# Editing a nanobody against the protease homolog ARB_00849

The target is probable neutral protease 2 homolog ARB_00849 from Arthroderma benhamiae.

Target sequence: TNIDTSSCTQGQLDALEGALYNSAALAQAAAEAAPSNLNTVAEFFKSTSSSTVNTIVSRLQSVASESSYVDYGSTTYYCTDSMNGCSPGVLAYTLPDQNLIFNCPIYYSDLPALAQSCYEQDQATTTLHEMTHNSAVVSPFCDDLGYGYEDATSLSAAQAIQNADSYALFANGKLILHLHEKSGF

Starting nanobody, numbered sequentially rather than by an antibody scheme: EVQLVESGGGVVQPGGSLRLSCAASGFTLSDSVVYWYRQAAGIERELIASINRNDETDYVKSVKGRFTISRDNSENTMYLQMNSLRAEDTGLYYCATLVSKGPESYLRLHWGQGTLVTVSS

This is the structural model for those sequences.
């Protein structure tokens, strides 16, 4: 990911670099966990076929790779809303054809770096979500068909595989915490 | 159907002025963020001005103080007033808007066809 540092205060830059690091770690852990956690794959993606699992793994690995390196890759990430695309309640937005991501003010003011509870929003999973909208990272790039646990897990298999938040929620701390250490949820 | 149509381009001498228009149809300009881009020969399109839903404007350094973006909501039309024109302002000028139809959260630029501005002595 290429960060446009001219758009950043030092605090915003620190937050975004932290979010990229955490997004890469969550995406990589989720990619590694998926083949051995087929009940969770079925819960979020409604299929456990080898084709489905391979697609999920490949996409999460691509997000992890894109998020792992600064000054490298296809994404340009802006700390602030330099295209005036923000609207009320929007944390970040993506221009998929240009591979551009922009954070909105509430990304910094309303979100922790990492959520303390499962399926709550944080900076890391918001950044992971936006990475799935970039055509150079995920092909075909994801849509927004459902937000949050209930809507995302109500999608069909065809919808879920193309839903940005399904990947973010799958990589969310509940799955990772359950697989790697005891969860208090 | 979303359409943007630019007009007002032409040939002008350095130091001169032009006013570009962008007529919008298929959506309400006051509900959208709208942009002017320019493209010189052999160069990528460059964002030069924007106006958001709250009439807040932004400009790149090279045009700030010389160019003014505005809109007339009653005519669903956006304008770019260009003053103190320089040779480097020569190019194709496009209006654009971010379009979201329905529940999508990612955004796509919708473009006009462009109007040519030539600044030459």
């Amino acid at each position: 990911t290429n960060i446009d540092t001219s758009s950043c205060t030092q605090g915003q830059l620190d937050a975004l670099e932290g979010a990229l690091y955490n997004s890469a770690a969550l995406a990589q852990a989720a990619a590694e966990a998926a083949p051995s956690n087929l009940n969770t794959v079925a819960e979020f993606f409604k299929s456990t076929s080898s084709s489905t699992v391979n697609t999920i793994v490949s996409r999460l690995q691509s997000v992890a790779s894109e998020s792992s390196y600064v000054d490298y890759g296809s994404t340009t990430y802006y700390c602030t809303d330099s295209m005036n695309g923000c609207s009320p309640g929007v944390l970040a937005y993506t221009l998929p054809d240009q591979n551009l991501i922009f954070n909105c003010p509430i990304y910094y003011s309303d979100l922790p770096a990492l959520a303390q509870s499962c399926y709550e929003q944080d900076q890391a999973t918001t950044t992971l979500h936006e990475m799935t909208h970039n055509s150079a990272v995920v092909s075909p790039f994801c849509d927004d068909l459902g937000y949050g646990y209930e809507d995302a897990t109500s999608l069909s298999a065809a919808q879920a595989i193309q839903n940005a938040d399904s990947y973010a929620l799958f990589a969310n701390g509940k799955l990772i915490l359950h697989l790697h250490e005891k969860s208090g949820f | 159907e979303v359409q943007l149509v630019e007009s007002g381009g032409g040939v002008v001498q350095p130091g001169g002025s032009l006013r570009l228009s962008c007529a919008a149809s298929g959506f309400t300009l006051s509900d959208s963020v709208v942009y002017w881009y320019r493209q010189a020969a052999g160069i990528e399109r460059e964002l030069i001005a924007s106006i958001n839903r709250n009439d807040e404007t932004d400009y790149v350094k090279s045009v700030k103080g010389r160019f003014t973006i505005s809109r007339d909501n009653s005519e669903n039309t956006m304008y770019l007033q260009m003053n103190s024109l320089r040779a480097e302002d020569t190019g194709l000028y496009y209006c654009a808007t971010l379009v979201s139809k329905g529940p999508e959260s990612y955004l796509r630029l919708h473009w006009g066809q462009g109007t040519l501005v030539t600044v030459s002595s």

All structures and outcomes here are computed rather than measured, with each effect drawn from comparing predicted interfaces.

## The CDR3 loop

Round 1 makes Y106H and L107S in CDR3. The starting nanobody has no reliable placement on the target, so neither old residue has contacts to assign. Predicted binding is essentially unchanged. The more polar pair leaves the placement unresolved, and the starting sequence remains the working design.

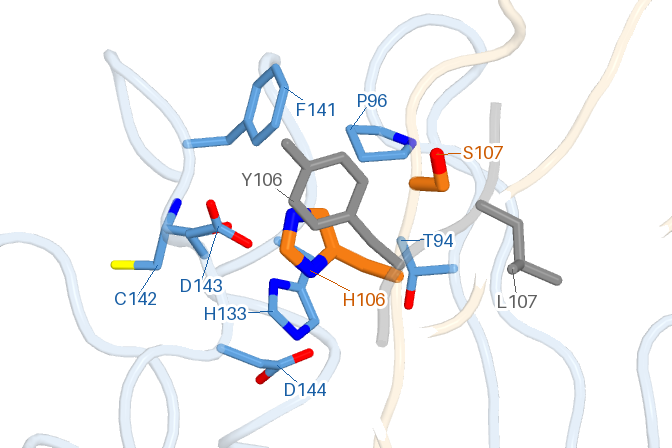
Y106H and L107S, with old side chains in gray, new ones in orange and target residues, including Thr94, Pro96 and His133, in blue. In every panel, a dashed line is a polar contact in that particular model; a bond that most other predictions lack is treated as absent in the text.

Round 2 tries L107Q alone, again with no known partners for the leucine. The edit is predicted to improve binding and is carried forward. The nanobody now adopts a defined position, with Gln107 grazing target Leu95 and Pro96, though such light contact does little to explain the gain.

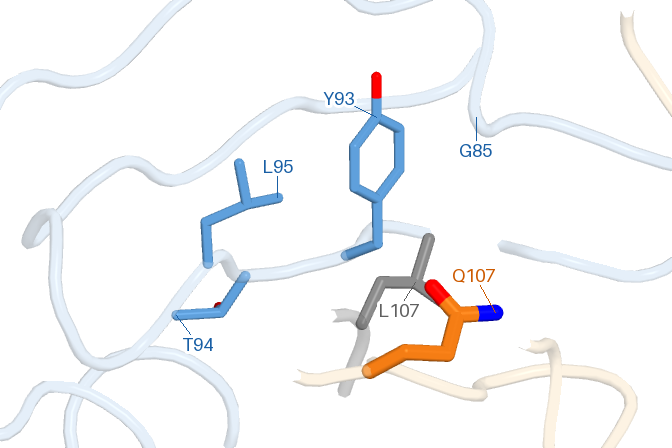
L107Q beside target Gly85, Tyr93, Thr94 and Leu95.

In round 3, E104V replaces a glutamate that rests against target Tyr147. This is predicted to impair binding, so Glu104 stays. The variant has no dependable placement, perhaps because short, branched valine lacks the reach or polarity this part of the loop needs.

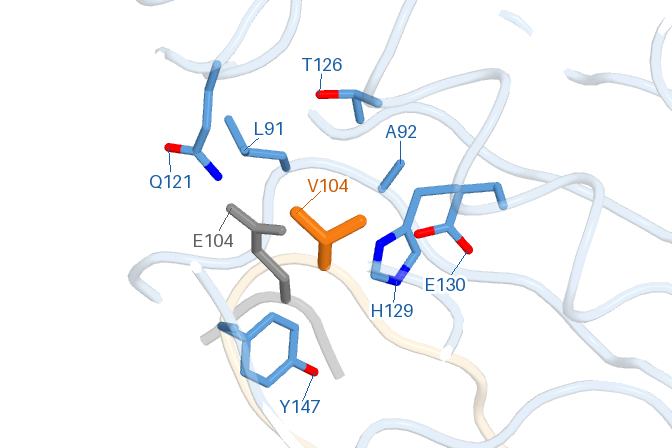
E104V with target residues including His129, Glu130 and Tyr147.

Round 4 combines K101R with the reversion Q107L. The binder's Lys101 has no consistent partner, while Gln107 brushes target Leu95 and Pro96. The pair probably impairs predicted binding and is dropped. The placement becomes uncertain again, which could simply reflect undoing round 2, but the two edits cannot be separated.

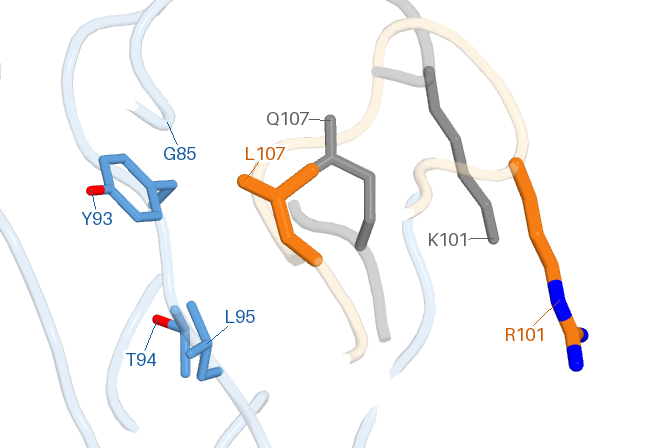
Q107L and K101R, shown with target Gly85, Tyr93, Thr94 and Leu95.

Round 5 pairs Q107L with Y106V. Beforehand, Tyr106 only skims target Tyr93, Thr94 and Pro96, and Gln107 has its light contacts with target Leu95 and Pro96. Binding is predicted to improve, and this becomes the working design.

Val106 packs against target Pro96 and His133, and Leu107 lies on target Gly85 and Tyr93. The backbones of binder Ser105 and Leu107 both hydrogen-bond to the backbone of target Thr94, and binder Leu109 meets target Gln98. Meanwhile, hydrogen bonds from binder Ser50 and Glu56 to target Asn84, and from binder Arg53 to target Ser87, disappear.

This design differs from the start only by Y106V, so valine accounts for the gain over that sequence. A compact hydrophobic side chain probably lets CDR3 approach closely enough to pair with the target strand, where tyrosine would hold it away.

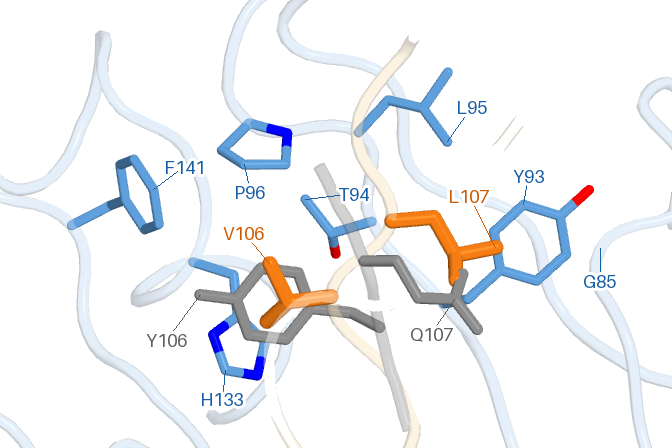
Y106V and Q107L among target residues including Tyr93, Thr94, Pro96 and His133.

## CDR1 and target Asn84

Round 6 makes V33W at a CDR1 valine that sits against target Asn84. The edit is predicted to impair binding severely and is discarded. No reliable placement remains, suggesting that the large indole ring cannot fit in the space valine occupies.

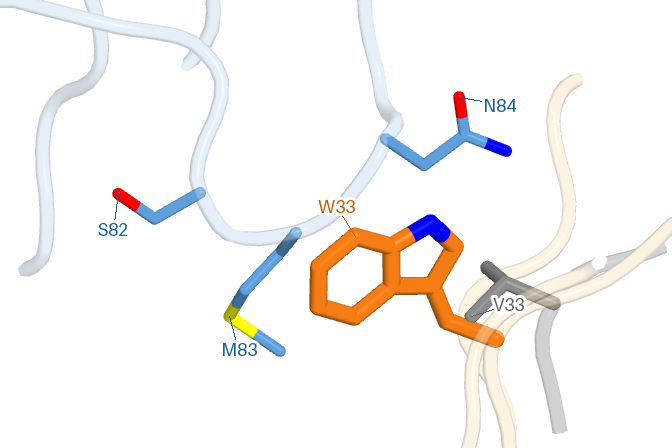
V33W next to target Ser82, Met83 and Asn84.

## CDR3 around target Pro96 and Asp97

Round 7 introduces V106Y and R108D. Val106 contacts target Pro96 and His133, and Arg108 forms a salt bridge with target Asp97. Together the edits greatly impair predicted binding, and neither is kept. The complex loses its defined arrangement. Restored bulk at 106 and an acid facing target Asp97 are both plausible causes, and this round cannot distinguish them.

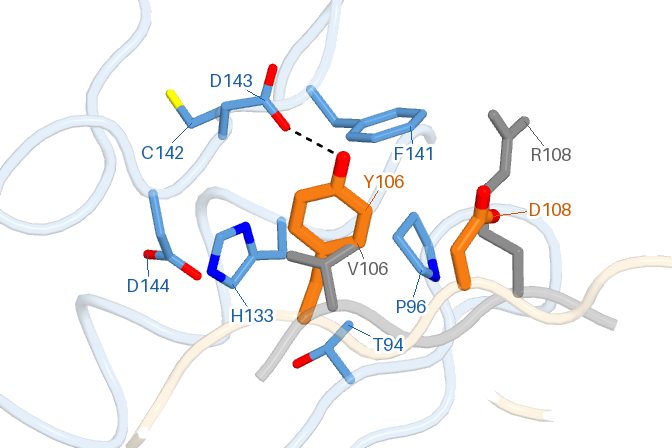
V106Y and R108D with target residues including Pro96, His133 and Phe141.

In round 8, R108E alone reverses the charge of the residue paired with target Asp97. It is predicted to impair binding, so arginine is retained. Glu108 makes only glancing contact with target Phe141, and binder Leu109 leaves target Gln98. New hydrogen bonds link the backbones of binder Pro103 and Ser105 to target Tyr147, and Ser105 to target His129, but they apparently cannot make up for the lost salt bridge.

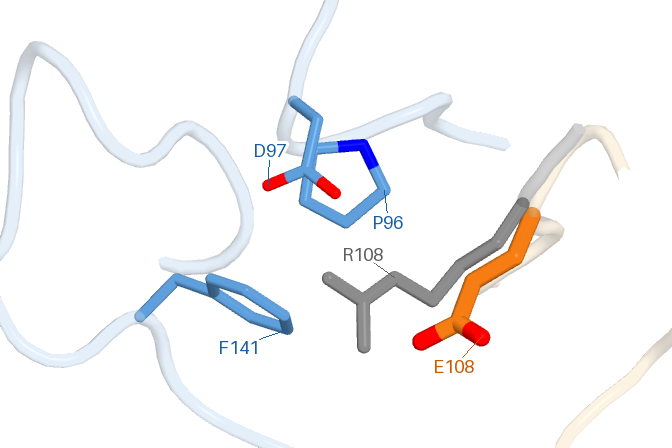
R108E beside target Pro96, Asp97 and Phe141.

Round 9 tests V106D, replacing the valine that lies against target Pro96 and His133. Predicted binding is sharply impaired, and the edit is dropped. The nanobody has no trustworthy placement. Aspartate is close to valine in size, so being small seems insufficient here, and burying a charge against those two rings is likely costly.

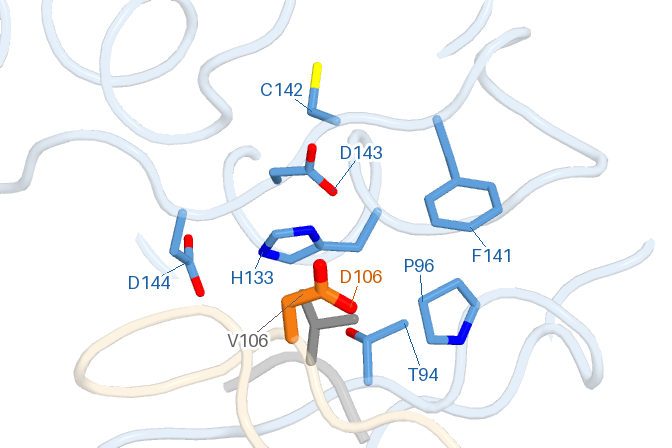
V106D with target residues including Pro96, His133, Asp143 and Asp144.

## CDR2 and CDR3 along the target's loops and strand

Round 10 makes R53Q in CDR2, where the arginine hydrogen-bonds to the backbone of target Asn84. Binding is predicted to stay about level, and the working design is unchanged. Gln53 has no lasting contact, while binder Glu104 picks up packing against target Asp144. The arginine's hydrogen bond therefore looks dispensable, or easily offset.

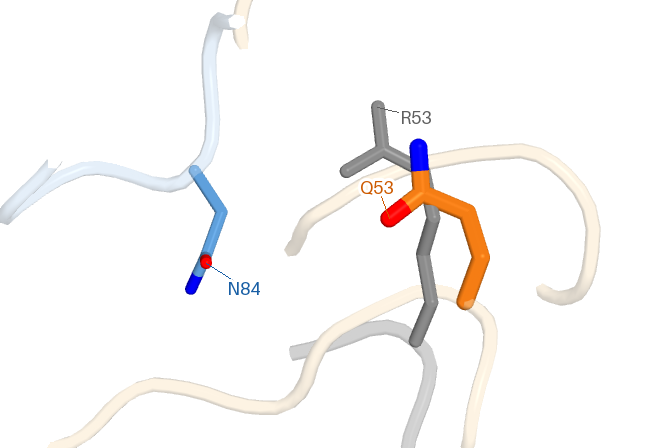
R53Q near target Asn84.

Round 11 combines N52Y in CDR2 with P103R in CDR3. Asn52 leans on target Asn84, and Pro103 on target Asp144. The pair makes no appreciable difference to predicted binding and is not adopted. Tyr52 still touches target Asn84, although binder Val33 no longer does, and Arg103 lies against target Tyr147. These may be even trades, or the two edits may have opposing effects.

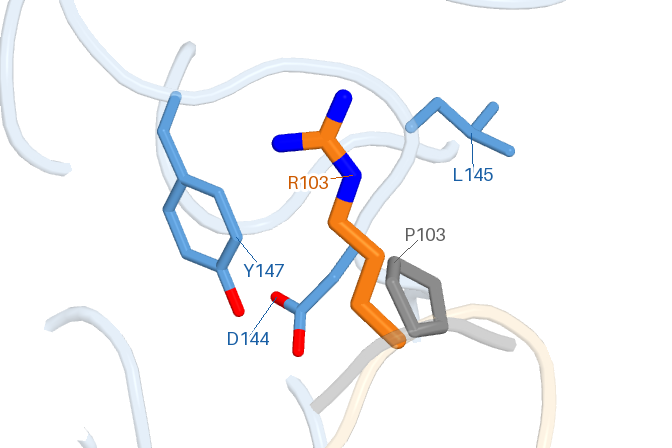
P103R with target Asp144, Leu145 and Tyr147.

Round 12 applies R108D by itself to the arginine that bridges to target Asp97. It is predicted to impair binding heavily, so Arg108 stays. With no settled placement left, this edit alone is enough to produce a loss like that in round 7. Both acids probably repel target Asp97, and the longer glutamate may fare less badly because it can turn its charge away.

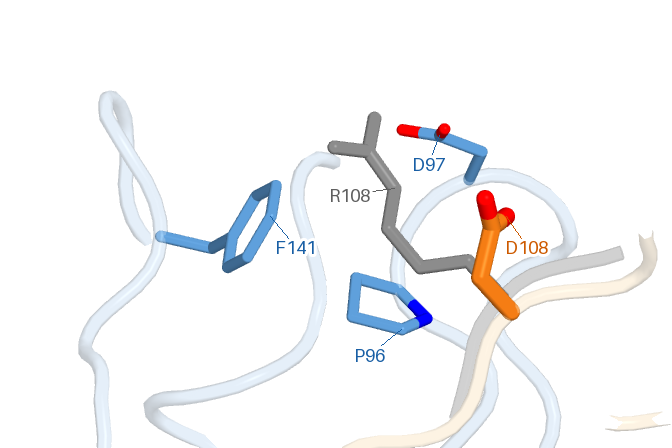
R108D beside target Pro96, Asp97 and Phe141.

Round 13 makes R53S and S105H. Arg53 bonds to the backbone of target Asn84. Ser105 packs against target Tyr93, pairs with the backbone of target Thr94, and hydrogen-bonds to target Glu130, His133 and Asp144. The combination is predicted to impair binding and is set aside.

Ser53 finds no regular partner. His105 keeps the bonds to target Thr94 and Glu130, adds one to the backbone of target Ala92 and packs against target Val90 and Tyr147, but loses the bonds to target His133 and Asp144. Binder Glu104 and Leu107 gain contacts with target Val90 and Leu95, respectively. Since replacing Arg53 is tolerated in round 10, disruption of the serine's polar network is the likelier cause, though S105H is not tested alone.

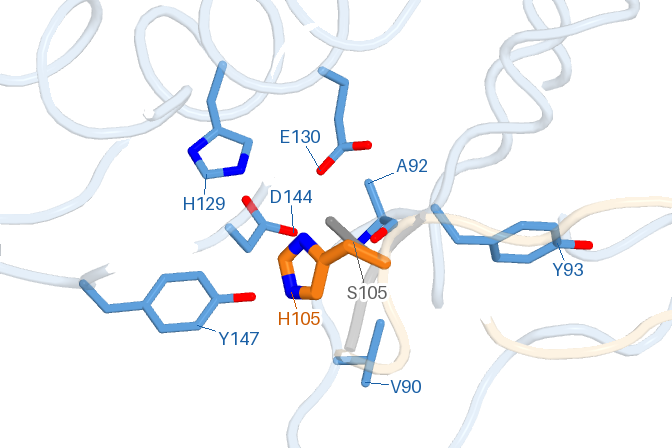
S105H among target residues including Val90, Ala92, Glu130 and Tyr147.

## CDR3 beside target Phe141 and Asp143

In round 14, K101H replaces a lysine that now packs against target Phe141 and forms a salt bridge with target Asp143. The change is predicted to improve binding and joins the working design. His101 retains both partners, with a hydrogen bond in place of the salt bridge. Its ring may suit the phenylalanine better and have less flexibility to lose, although the contacts alone do not establish why it is favored.

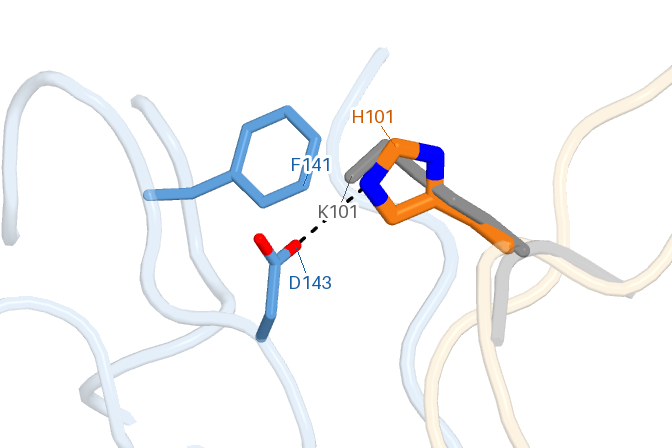
K101H beside target Phe141 and Asp143.

## What this target wants from a binder

The best design overall carries K101H and Y106V. It is predicted to bind far better than the start, with moderate confidence in the modelled interface.

Final sequence: EVQLVESGGGVVQPGGSLRLSCAASGFTLSDSVVYWYRQAAGIERELIASINRNDETDYVKSVKGRFTISRDNSENTMYLQMNSLRAEDTGLYYCATLVSHGPESVLRLHWGQGTLVTVSS

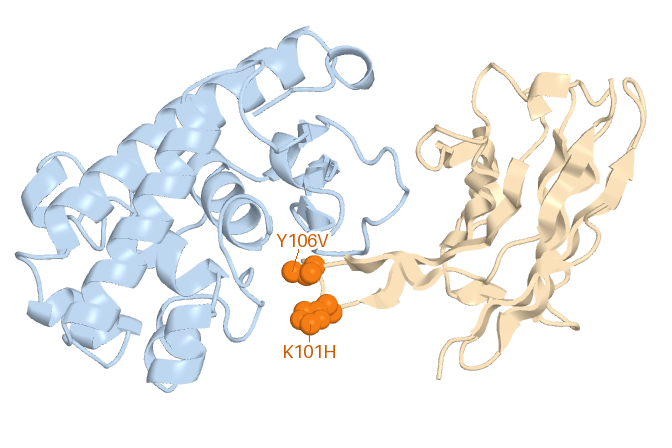
The whole final complex, with the target in pale blue, the binder in pale orange and side chains that differ from the start as orange spheres.

The predictions favor an interface carried by CDR3, with the backbones of binder residues 105 and 107 paired to target Thr94. Around that pairing, they favor a small polar serine at 105 near target Glu130 and His133, a compact hydrophobic valine at 106 against target Pro96 and His133, and, alongside that valine, leucine at 107 on target Tyr93. Arginine suits 108 opposite target Asp97, and histidine suits 101 beside target Phe141 and Asp143.

Supporting contacts come from binder Leu98 and Leu109 on target Leu95, binder Glu104 on target Val90, and binder Val33 and Tyr35 on target Asn84 and Met83, respectively. Binder positions 52, 53 and 103 appear more forgiving.

The predictions argue against acids at binder position 108, aspartate or tyrosine at 106 and tryptophan at 33. More tentatively, they also disfavor valine at 104, tried only before the loop pairs with the strand, and a bulkier residue at 105.